# Nanobody substitutions against an Acetobacteraceae anti-sigma factor antagonist

The site on this target, an anti-sigma factor antagonist from Acetobacteraceae, posed a problem of mixed chemistry. Its helices and adjoining loop presented hydrophobic side chains beside positively charged arginines, so a binder had to cover a greasy surface while accommodating charge.

Target sequence: MDLAFETLPSGALCIALTGRLDITGASAVELRFTALAAGHKAVVVDMDGVEFMASMGLRLLVMAARAANSKGGRLVLWRPRPVVADVITTSGLDALLPMVTELSEAESRVQA

Starting nanobody sequence: QVQLVESGGGSVQAGGSLRLSCAASGNIFSIFIMGWFRQGPGKEREGVASISIDSGRTYYTDSVKGRFTISQDNAKNTIYLQMNSLKPEDTAMYFCAGSGDIFAPLFLPNGDYYWGRGTQVTVSS

Predicted structure:
């Protein structure tokens, strides 16, 4: 599991995750991901590179969304694959973890 | 350390109502599901009701459906169990439990949970 990040022209932070969000993958990025998500009010998580997500990965995303929301910020998932999106929807967490397919929509949601 | 403190237990006649509370404190950031177990005399501990903190989804064991309601107040880090139409067979020690497993919709007796000390509920006929 690799993590990269950049600031978008809108000022939002884009965090790109690549690999598997299993126990090992989530642990590998937890400290960096949590610090980045807590440090910014507008966070877009690029999920296109996430092949698989287990419960520890979902836990990581929920903790980041909690941190963003507690500071009056927002976190949006951009382009999660169907297998990952299904986990979030069936868990009832799509309101906490909004999912979009277009970057422009992701930027609009974190700015509103 | 997570601390779970139950309150609201007591004695009541059959058909009566009680409301249990469980306040969570300490390192609560790692709790995703909270709920209630009970253990009656000579019986194994059983899950009663649970709630997903983030989604609000609830689960109930069959014997309490329609009579018990679990709810939460996230501002106070507290869950409640409203117990209506109580029966003598509801007599048990009731334990609050918290889980770090985001996919624990059924509270299994031998799962890894944070536990409260319990509060006694006694229903007399």
């Amino acid at each position: 599991m690799d993590l990269a990040f950049e600031t978008l022209p809108s000022g939002a932070l884009c965090i790109a995750l690549t690999g598997r969000l299993d126990i090992t993958g989530a642990s590998a990025v937890e400290l960096r991901f949590t610090a980045l998500a807590a440090g910014h009010k507008a966070v877009v998580v690029d999920m296109d590179g996430v092949e698989f997500m287990a419960s520890m990965g979902l836990r990581l995303l929920v903790m980041a969304a909690r941190a963003a929301n507690s500071k009056g910020g927002r976190l949006v998932l951009w382009r999660p694959r169907p297998v990952v999106a299904d986990v979030i929807t069936t868990s009832g967490l799509d309101a906490l973890l909004p999912m979009v397919t277009e970057l422009s929509e992701a930027e609009s949601r974190v700015q509103a | 350390q997570v601390q779970l403190v139950e309150s609201g237990g007591g004695s009541v006649q059959a058909g009566g109502s009680l409301r249990l509370s469980c306040a969570a404190s300490g390192n609560i950031f790692s709790i995703f599901i909270m709920g209630w177990f009970r253990q009656g005399p000579g019986k194994e501990r059983e899950g009663v009701a649970s709630i997903s903190i983030d989604s609000g989804r609830t689960y109930y064991t069959d014997s309490v459906k329609g009579r018990f309601t679990i709810s939460q107040d996230n501002a106070k880090n507290t869950i409640y169990l409203q117990m209506n139409s109580l029966k003598p067979e509801d007599t048990a020690m009731y334990f609050c439990a918290g889980s770090g497993d985001i996919f624990a919709p059924l509270f299994l007796p031998n799962g890894d949970y944070y536990w409260g000390r319990g509060t006694q509920v006694t229903v007399s006929s």

Residues are numbered sequentially along each chain, without an antibody numbering scheme. All structures and effects on binding were computed from structure predictions, and none was measured. Each round applied substitutions to the incumbent, the best design up to that point.

## Round 1

Relative to the starting design, S55A in CDR2 did not appreciably alter the predicted association. Binder residue 55 lay against target Gly92 as either serine or alanine, suggesting that the hydroxyl contributed little. The starting design remained the incumbent.

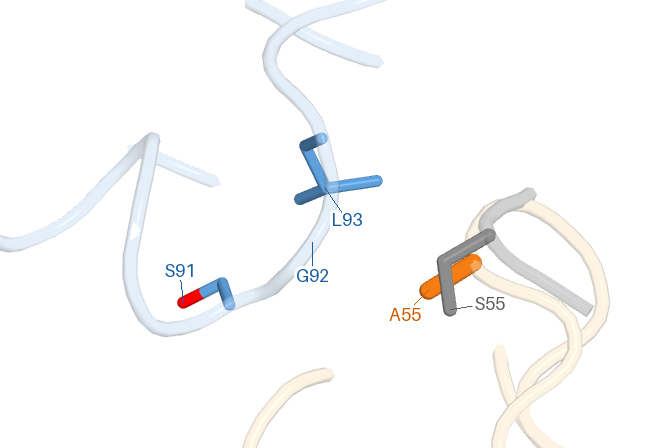
S55A beside target Ser91, Gly92 and Leu93, with the old side chain in gray, the new one in orange and target residues in blue. Only one of the repeated predictions is pictured each time, with dashes for its possible hydrogen bonds; some don't hold up in repeat predictions, and the text doesn't count them.

## Round 2

The predicted interface with S55A, F103L and A104S was better than the incumbent's, and all three were carried forward. In CDR3, Leu103 kept the phenylalanine's contacts with target Ser55 and Leu58 but lost Val87, while Ser104, like the alanine, made no steady contact. Binder Ala55 now reached target Leu93, and binder Ile102 gained target Arg59. The smaller leucine may have let the loops settle closer, although neither CDR3 substitution was tested alone.

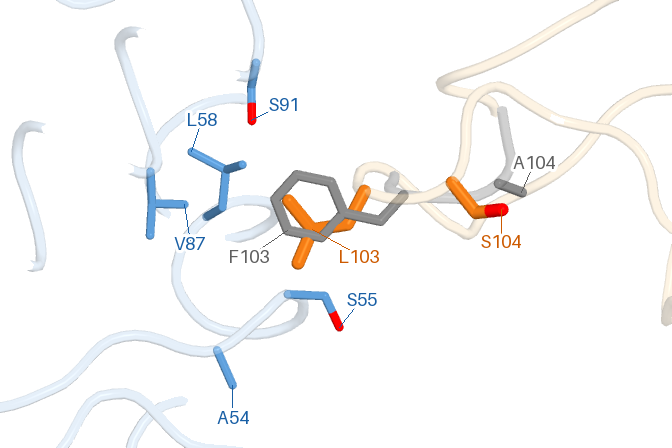
F103L and A104S with target Ala54, Ser55, Leu58, Val87 and Ser91.

## Round 3

Modelled binding after F32V, R57S, I102S and L103N deteriorated sharply, and no reliable pose emerged. In the incumbent, Phe32 of CDR1 had covered target Arg59, Val62, Met63 and Arg66, while Arg57 of CDR2 had hydrogen-bonded to the backbone of target Thr90. Ile102 and Leu103 had both rested on target Ser55 and Leu58. Smaller or more polar replacements probably stripped away much of this interface at once.

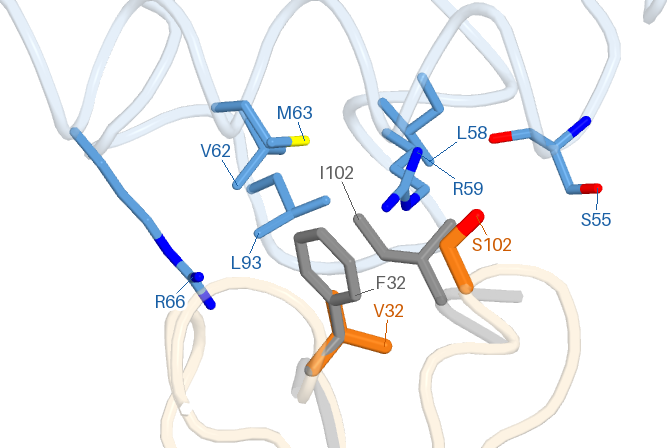
F32V and I102S, laid onto the earlier pose, with target Leu58, Arg59, Val62, Met63 and Arg66.

## Round 4

F32L with L103Q greatly weakened the predicted association, leaving the binder's placement uncertain. Leucine lacked the broad ring that had spanned four target residues, and glutamine brought a polar amide to a position that had touched target Leu58. Either could have been responsible.

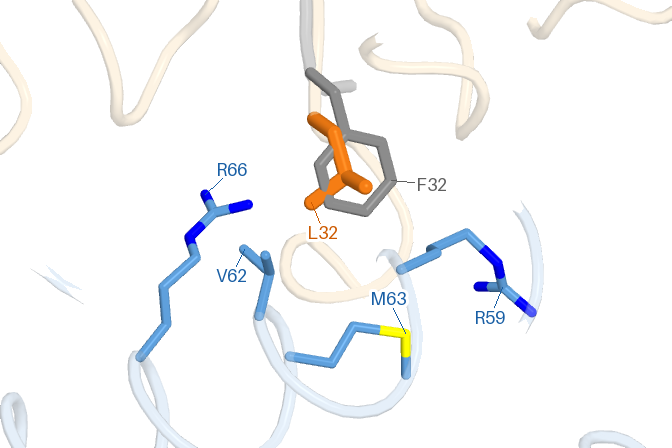
F32L with target Arg59, Val62, Met63 and Arg66.

## Round 5

With S30N, I53R, G100A and I102V, the computed interface was far worse than the incumbent's and had no dependable pose. Binder Ser30 and Gly100 had only grazed target Arg59, as Ile53 had target Arg66. An arginine at 53 may have repelled Arg66, and valine shortened a side chain that had lain across target Ser55, Leu58, Arg59 and Val62.

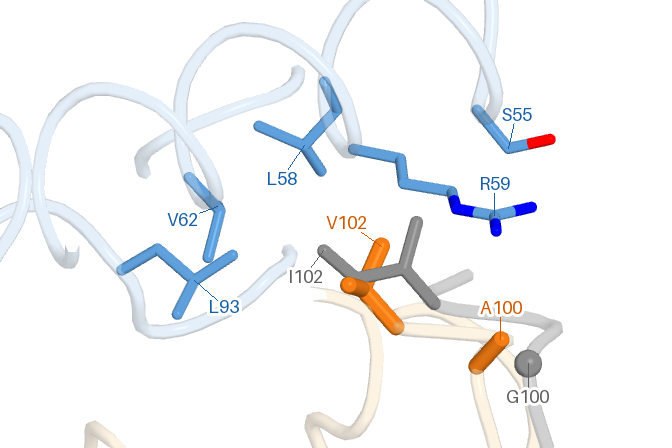
I102V and G100A with target Ser55, Leu58, Arg59, Val62 and Leu93.

## Round 6

Predicted binding after I33T, G100D, L106I and F107L improved, and this variant became the incumbent. Where glycine had scarcely reached target Arg59, Asp100 of CDR3 formed a salt bridge and a backbone hydrogen bond with it. Binder positions 33, 106 and 107 made no steady contact before or after. Binder Ala55 lost target Leu93, and Ile102 lost target Ser55. Charge pairing was a plausible source of the gain, but G100D was not isolated.

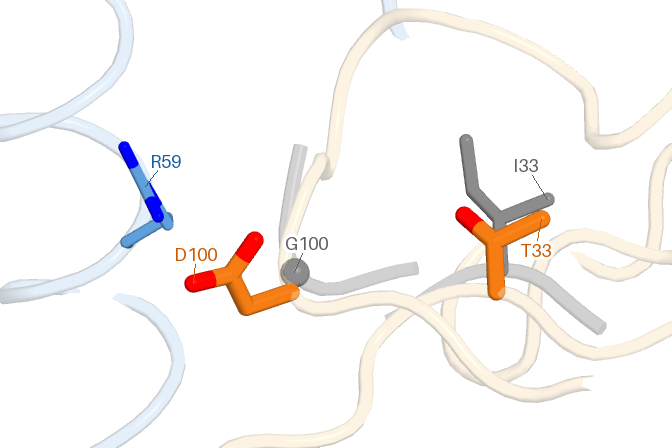
G100D and I33T with target Arg59.

## Round 7

Relative to the incumbent, I28F, F29P, I53M and D54S greatly weakened the modelled association, and no pose could be trusted. Asp54 of CDR2 had formed a salt bridge with target Arg66 and rested on Val62 and Leu96, and serine could not supply its charge. Proline may also have distorted CDR1, where Phe29 had made a backbone hydrogen bond with Arg66. Binder Ile28 and Ile53 had only brushed that arginine.

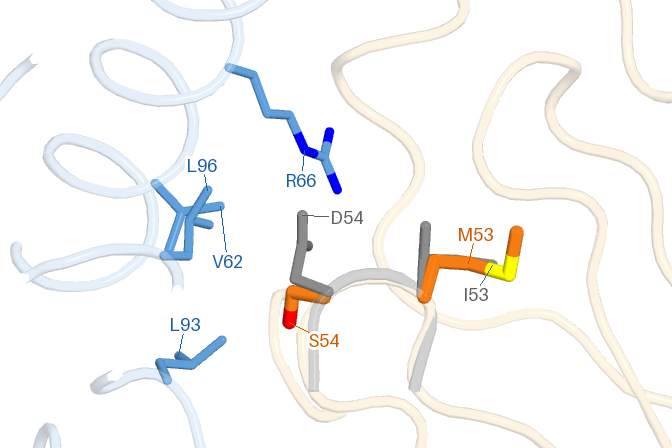
D54S and I53M, laid onto the earlier pose, with target Val62, Arg66, Leu93 and Leu96.

## Round 8

The predicted interface with D54E and I102V was far poorer than the incumbent's, with no convincing pose. Glutamate kept the charge that had paired with target Arg66 but added a methylene, while valine removed one from the side chain lying on target Leu58, Arg59 and Val62. Such a large loss from two conservative substitutions suggested a tight geometric requirement at one or both positions.

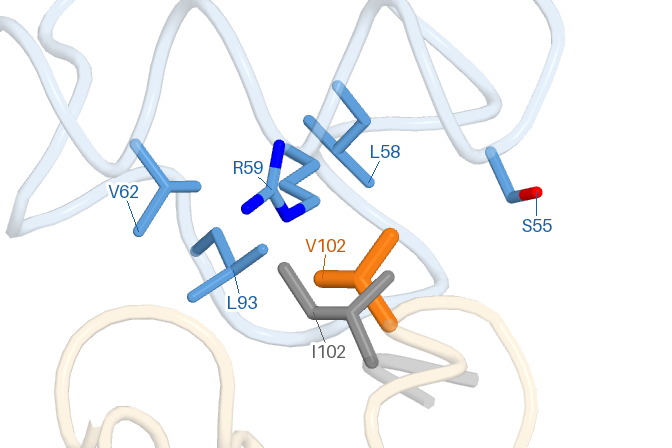
I102V with target Ser55, Leu58, Arg59, Val62 and Leu93.

## Round 9

Computed binding after S30I and D101E improved, and both were retained. Neither position 30 in CDR1 nor 101 in CDR3 touched the target steadily before or after, so the contacts did not explain the gain.

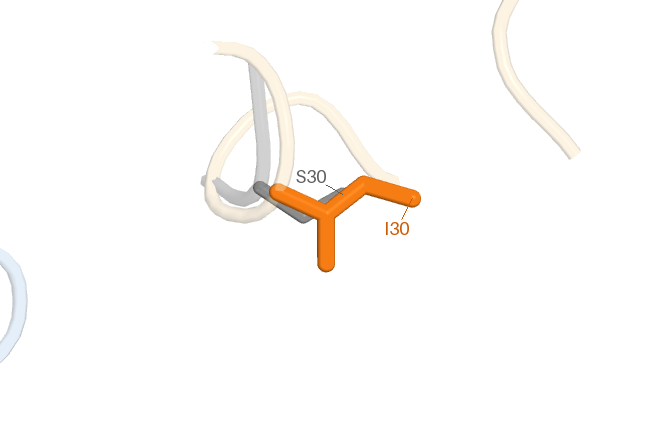
S30I, with no target residue close enough to be drawn.

## Round 10

F29I left the predicted association essentially unaltered and was not adopted. Ile29 preserved the backbone hydrogen bond with target Arg66 and added packing on Met63, while binder Asp100 gained packing on target Arg59. The added contacts brought no evident benefit, and the aromatic ring at 29 appeared dispensable.

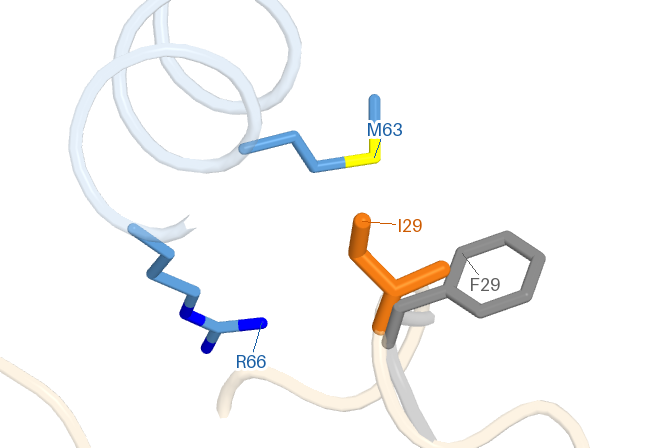
F29I with target Met63 and Arg66.

## Round 11

With D54H and I102V, the modelled interface was much worse than the incumbent's, and the pose was unresolved. Histidine replaced the carboxylate facing target Arg66 with a bulkier, largely neutral ring. However, I102V had now appeared in three sharply poorer variants, so reduced packing around target Leu58 and Val62 was also a possible cause.

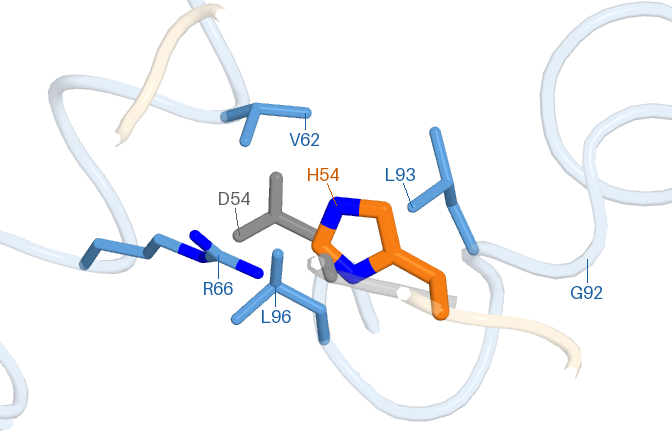
D54H with target Val62, Arg66, Gly92, Leu93 and Leu96.

## Round 12

Predicted binding after F29I and F32L deteriorated severely, without a credible pose. Because F29I alone had been neutral and had kept its hydrogen bond with target Arg66, the loss pointed to F32L. Hydrophobicity alone seemed insufficient at 32, where the flat ring probably fitted over target Val62 and Met63 and between the two arginines better than leucine could.

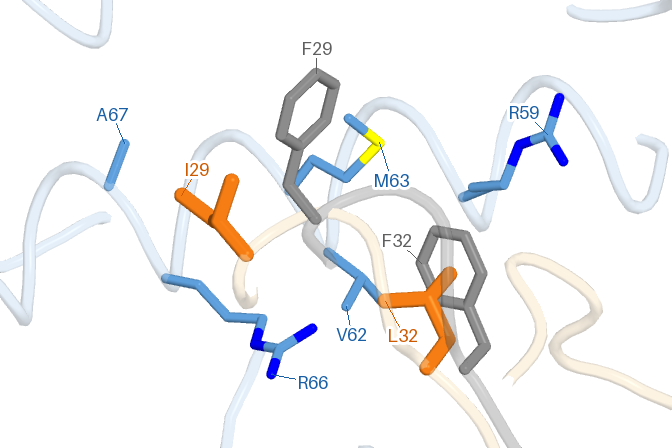
F32L and F29I with target Arg59, Val62, Met63, Arg66 and Ala67.

## Round 13

I53F, D100L and L103N strongly weakened the computed association, and the binder could not be placed reliably. Phenylalanine added bulk where Ile53 had only skimmed target Arg66. Leucine removed the negative charge from Asp100, which in the incumbent made a backbone hydrogen bond with target Arg59. Asparagine made position 103 polar where leucine had lain against target Ser55. These effects could not be separated.

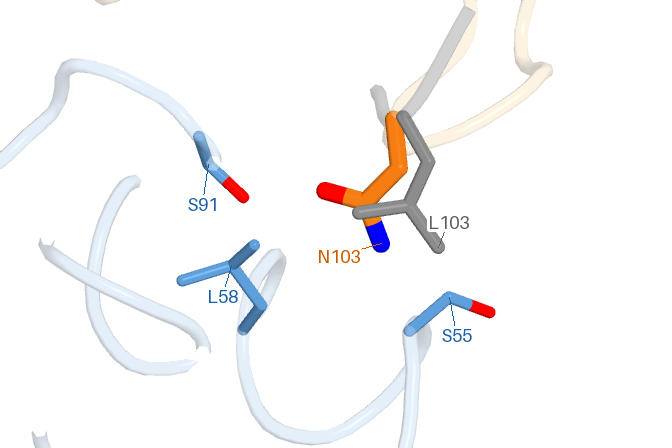
L103N, laid onto the earlier pose, with target Ser55, Leu58 and Ser91.

## Round 14

The predicted interface with F29K was better than the incumbent's, and the substitution was carried forward. Lys29 made the same backbone hydrogen bond with target Arg66 as phenylalanine had, and no new contact accounted for the gain. A main-chain interaction would explain why phenylalanine, isoleucine and lysine were all accommodated here.

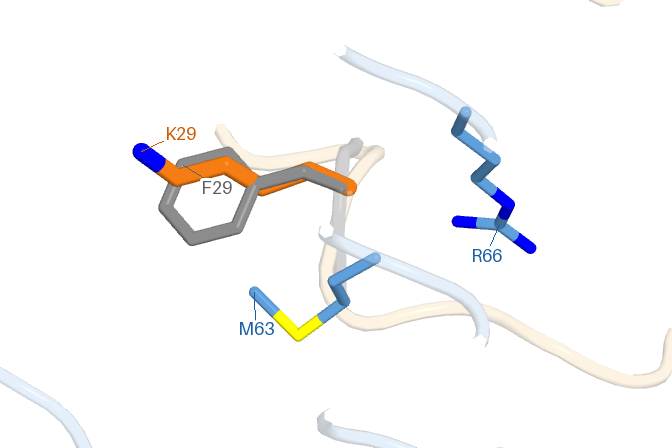
F29K with target Met63 and Arg66.

## Round 15

Modelled binding after K29L, R57S, I102P and L103A deteriorated steeply, with no trustworthy pose. Ile102 had by then been touching target Ser55, Leu58, Arg59, Val62 and Leu93, and proline would both shrink that surface and constrain CDR3. Alanine shortened the residue resting on target Ser55, and serine probably could not reach target Thr90 as Arg57 had. Leucine at 29 could in principle have kept the backbone bond with target Arg66.

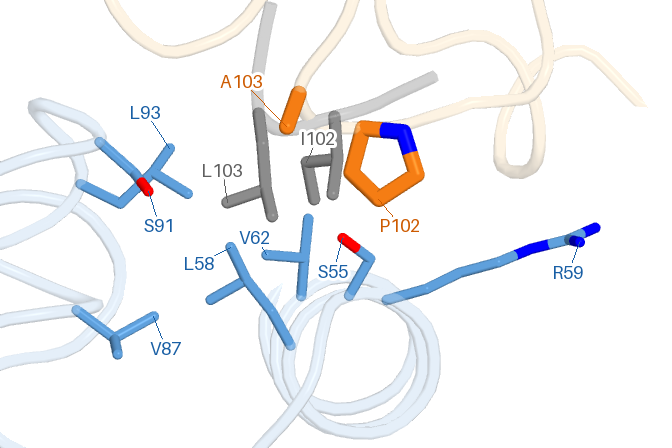
I102P and L103A with target Ser55, Leu58, Arg59, Val62, Val87 and Leu93.

## Round 16

Relative to the incumbent, R57D greatly weakened the predicted association, and this single substitution left no well-defined pose. Arg57 had hydrogen-bonded to the backbone of target Thr90, presumably at a carbonyl near the helix end. Aspartate was shorter, oppositely charged and unable to donate such a bond.

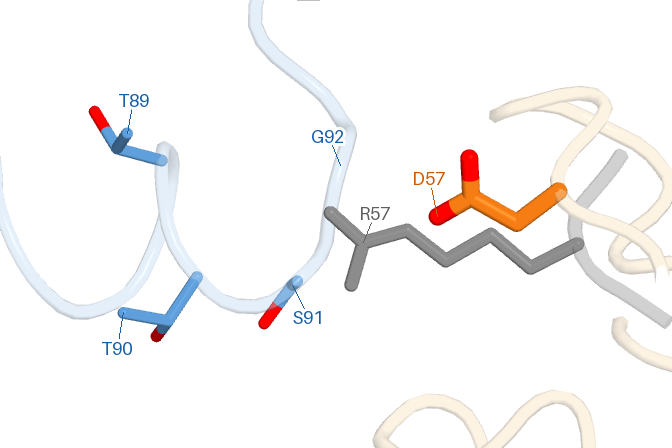
R57D with target Thr89, Thr90, Ser91 and Gly92.

## Round 17

The computed interface with I53E, R57Y and L103W was far worse than the incumbent's, and its geometry was uncertain. Glutamate at 53 might have complemented nearby target Arg66, but any benefit was hidden. Tyrosine removed the guanidinium group at the position that bonded to target Thr90, and tryptophan may have crowded the space beside target Ser55.

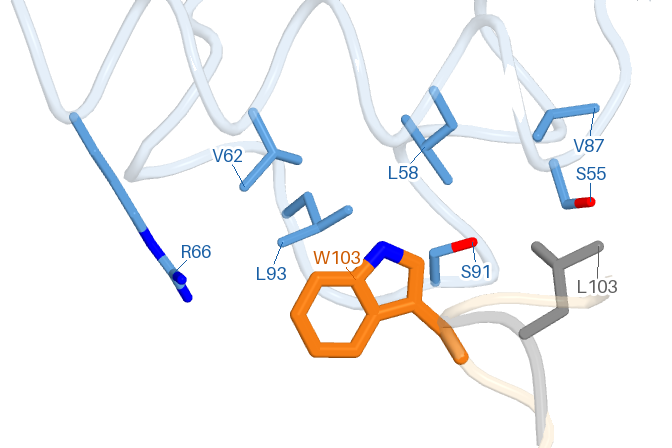
L103W with target Ser55, Leu58, Val62, Val87, Ser91 and Leu93.

## Round 18

Predicted binding after F32Y and L103T deteriorated greatly, and no pose was dependable. Tyrosine kept the ring but may have buried a hydroxyl in the patch around target Val62 and Met63. Threonine offered a shorter, more polar side chain to target Ser55. Neither was tested alone, and the incumbent was unchanged.

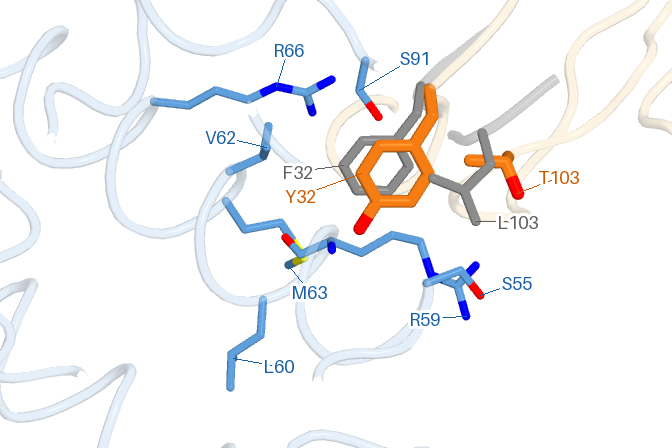
F32Y and L103T, laid onto the earlier pose, with target Ser55, Arg59, Val62, Met63 and Arg66.

## The final design

The best design was that of round 14, carrying F29K, S30I, I33T, S55A, G100D, D101E, F103L, A104S, L106I and F107L. Its interface was modelled with confidence, and its predicted binding was far better than that of the starting design.

Final nanobody sequence: QVQLVESGGGSVQAGGSLRLSCAASGNIKIIFTMGWFRQGPGKEREGVASISIDAGRTYYTDSVKGRFTISQDNAKNTIYLQMNSLKPEDTAMYFCAGSDEILSPILLPNGDYYWGRGTQVTVSS

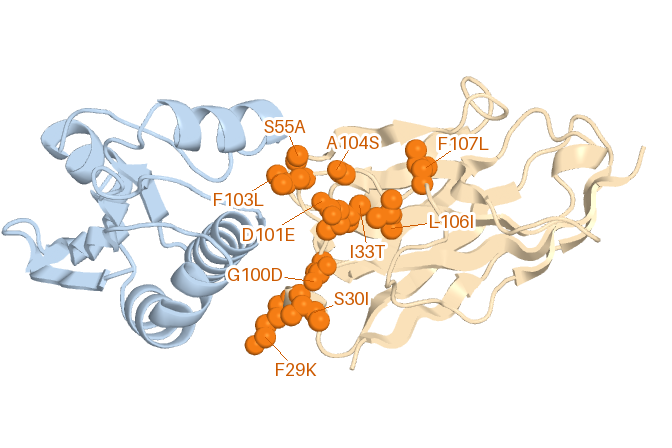
The final complex, with the target in pale blue, the binder in pale orange and side chains differing from the start as orange spheres.

## What the target asked of a binder

The predictions favored a hydrophobic center with polar anchors around it. Binder Phe32 covered target Arg59, Val62, Met63 and Arg66, and Ile102 spanned target Ser55, Leu58, Arg59, Val62 and Leu93. Beside them, position 103 accommodated leucine or phenylalanine. At the edges, the favored binder residues were Arg57 for the backbone of target Thr90, Asp54 for a salt bridge with target Arg66, and Asp100 beside target Arg59, although that salt bridge did not persist in the final model. Binder residues 29 and 31 held Arg66 through backbone hydrogen bonds, with lysine the best side chain tried at 29. Serine or alanine suited binder position 55, against target Gly92.

The predictions argued most directly against aspartate at 57 and leucine at 32. Every variant that replaced Ile102, Asp54 or Ile53, or put a polar residue, alanine or tryptophan at 103, also fared far worse. Those substitutions always came with others, so they were grounds for caution without being individually established as harmful.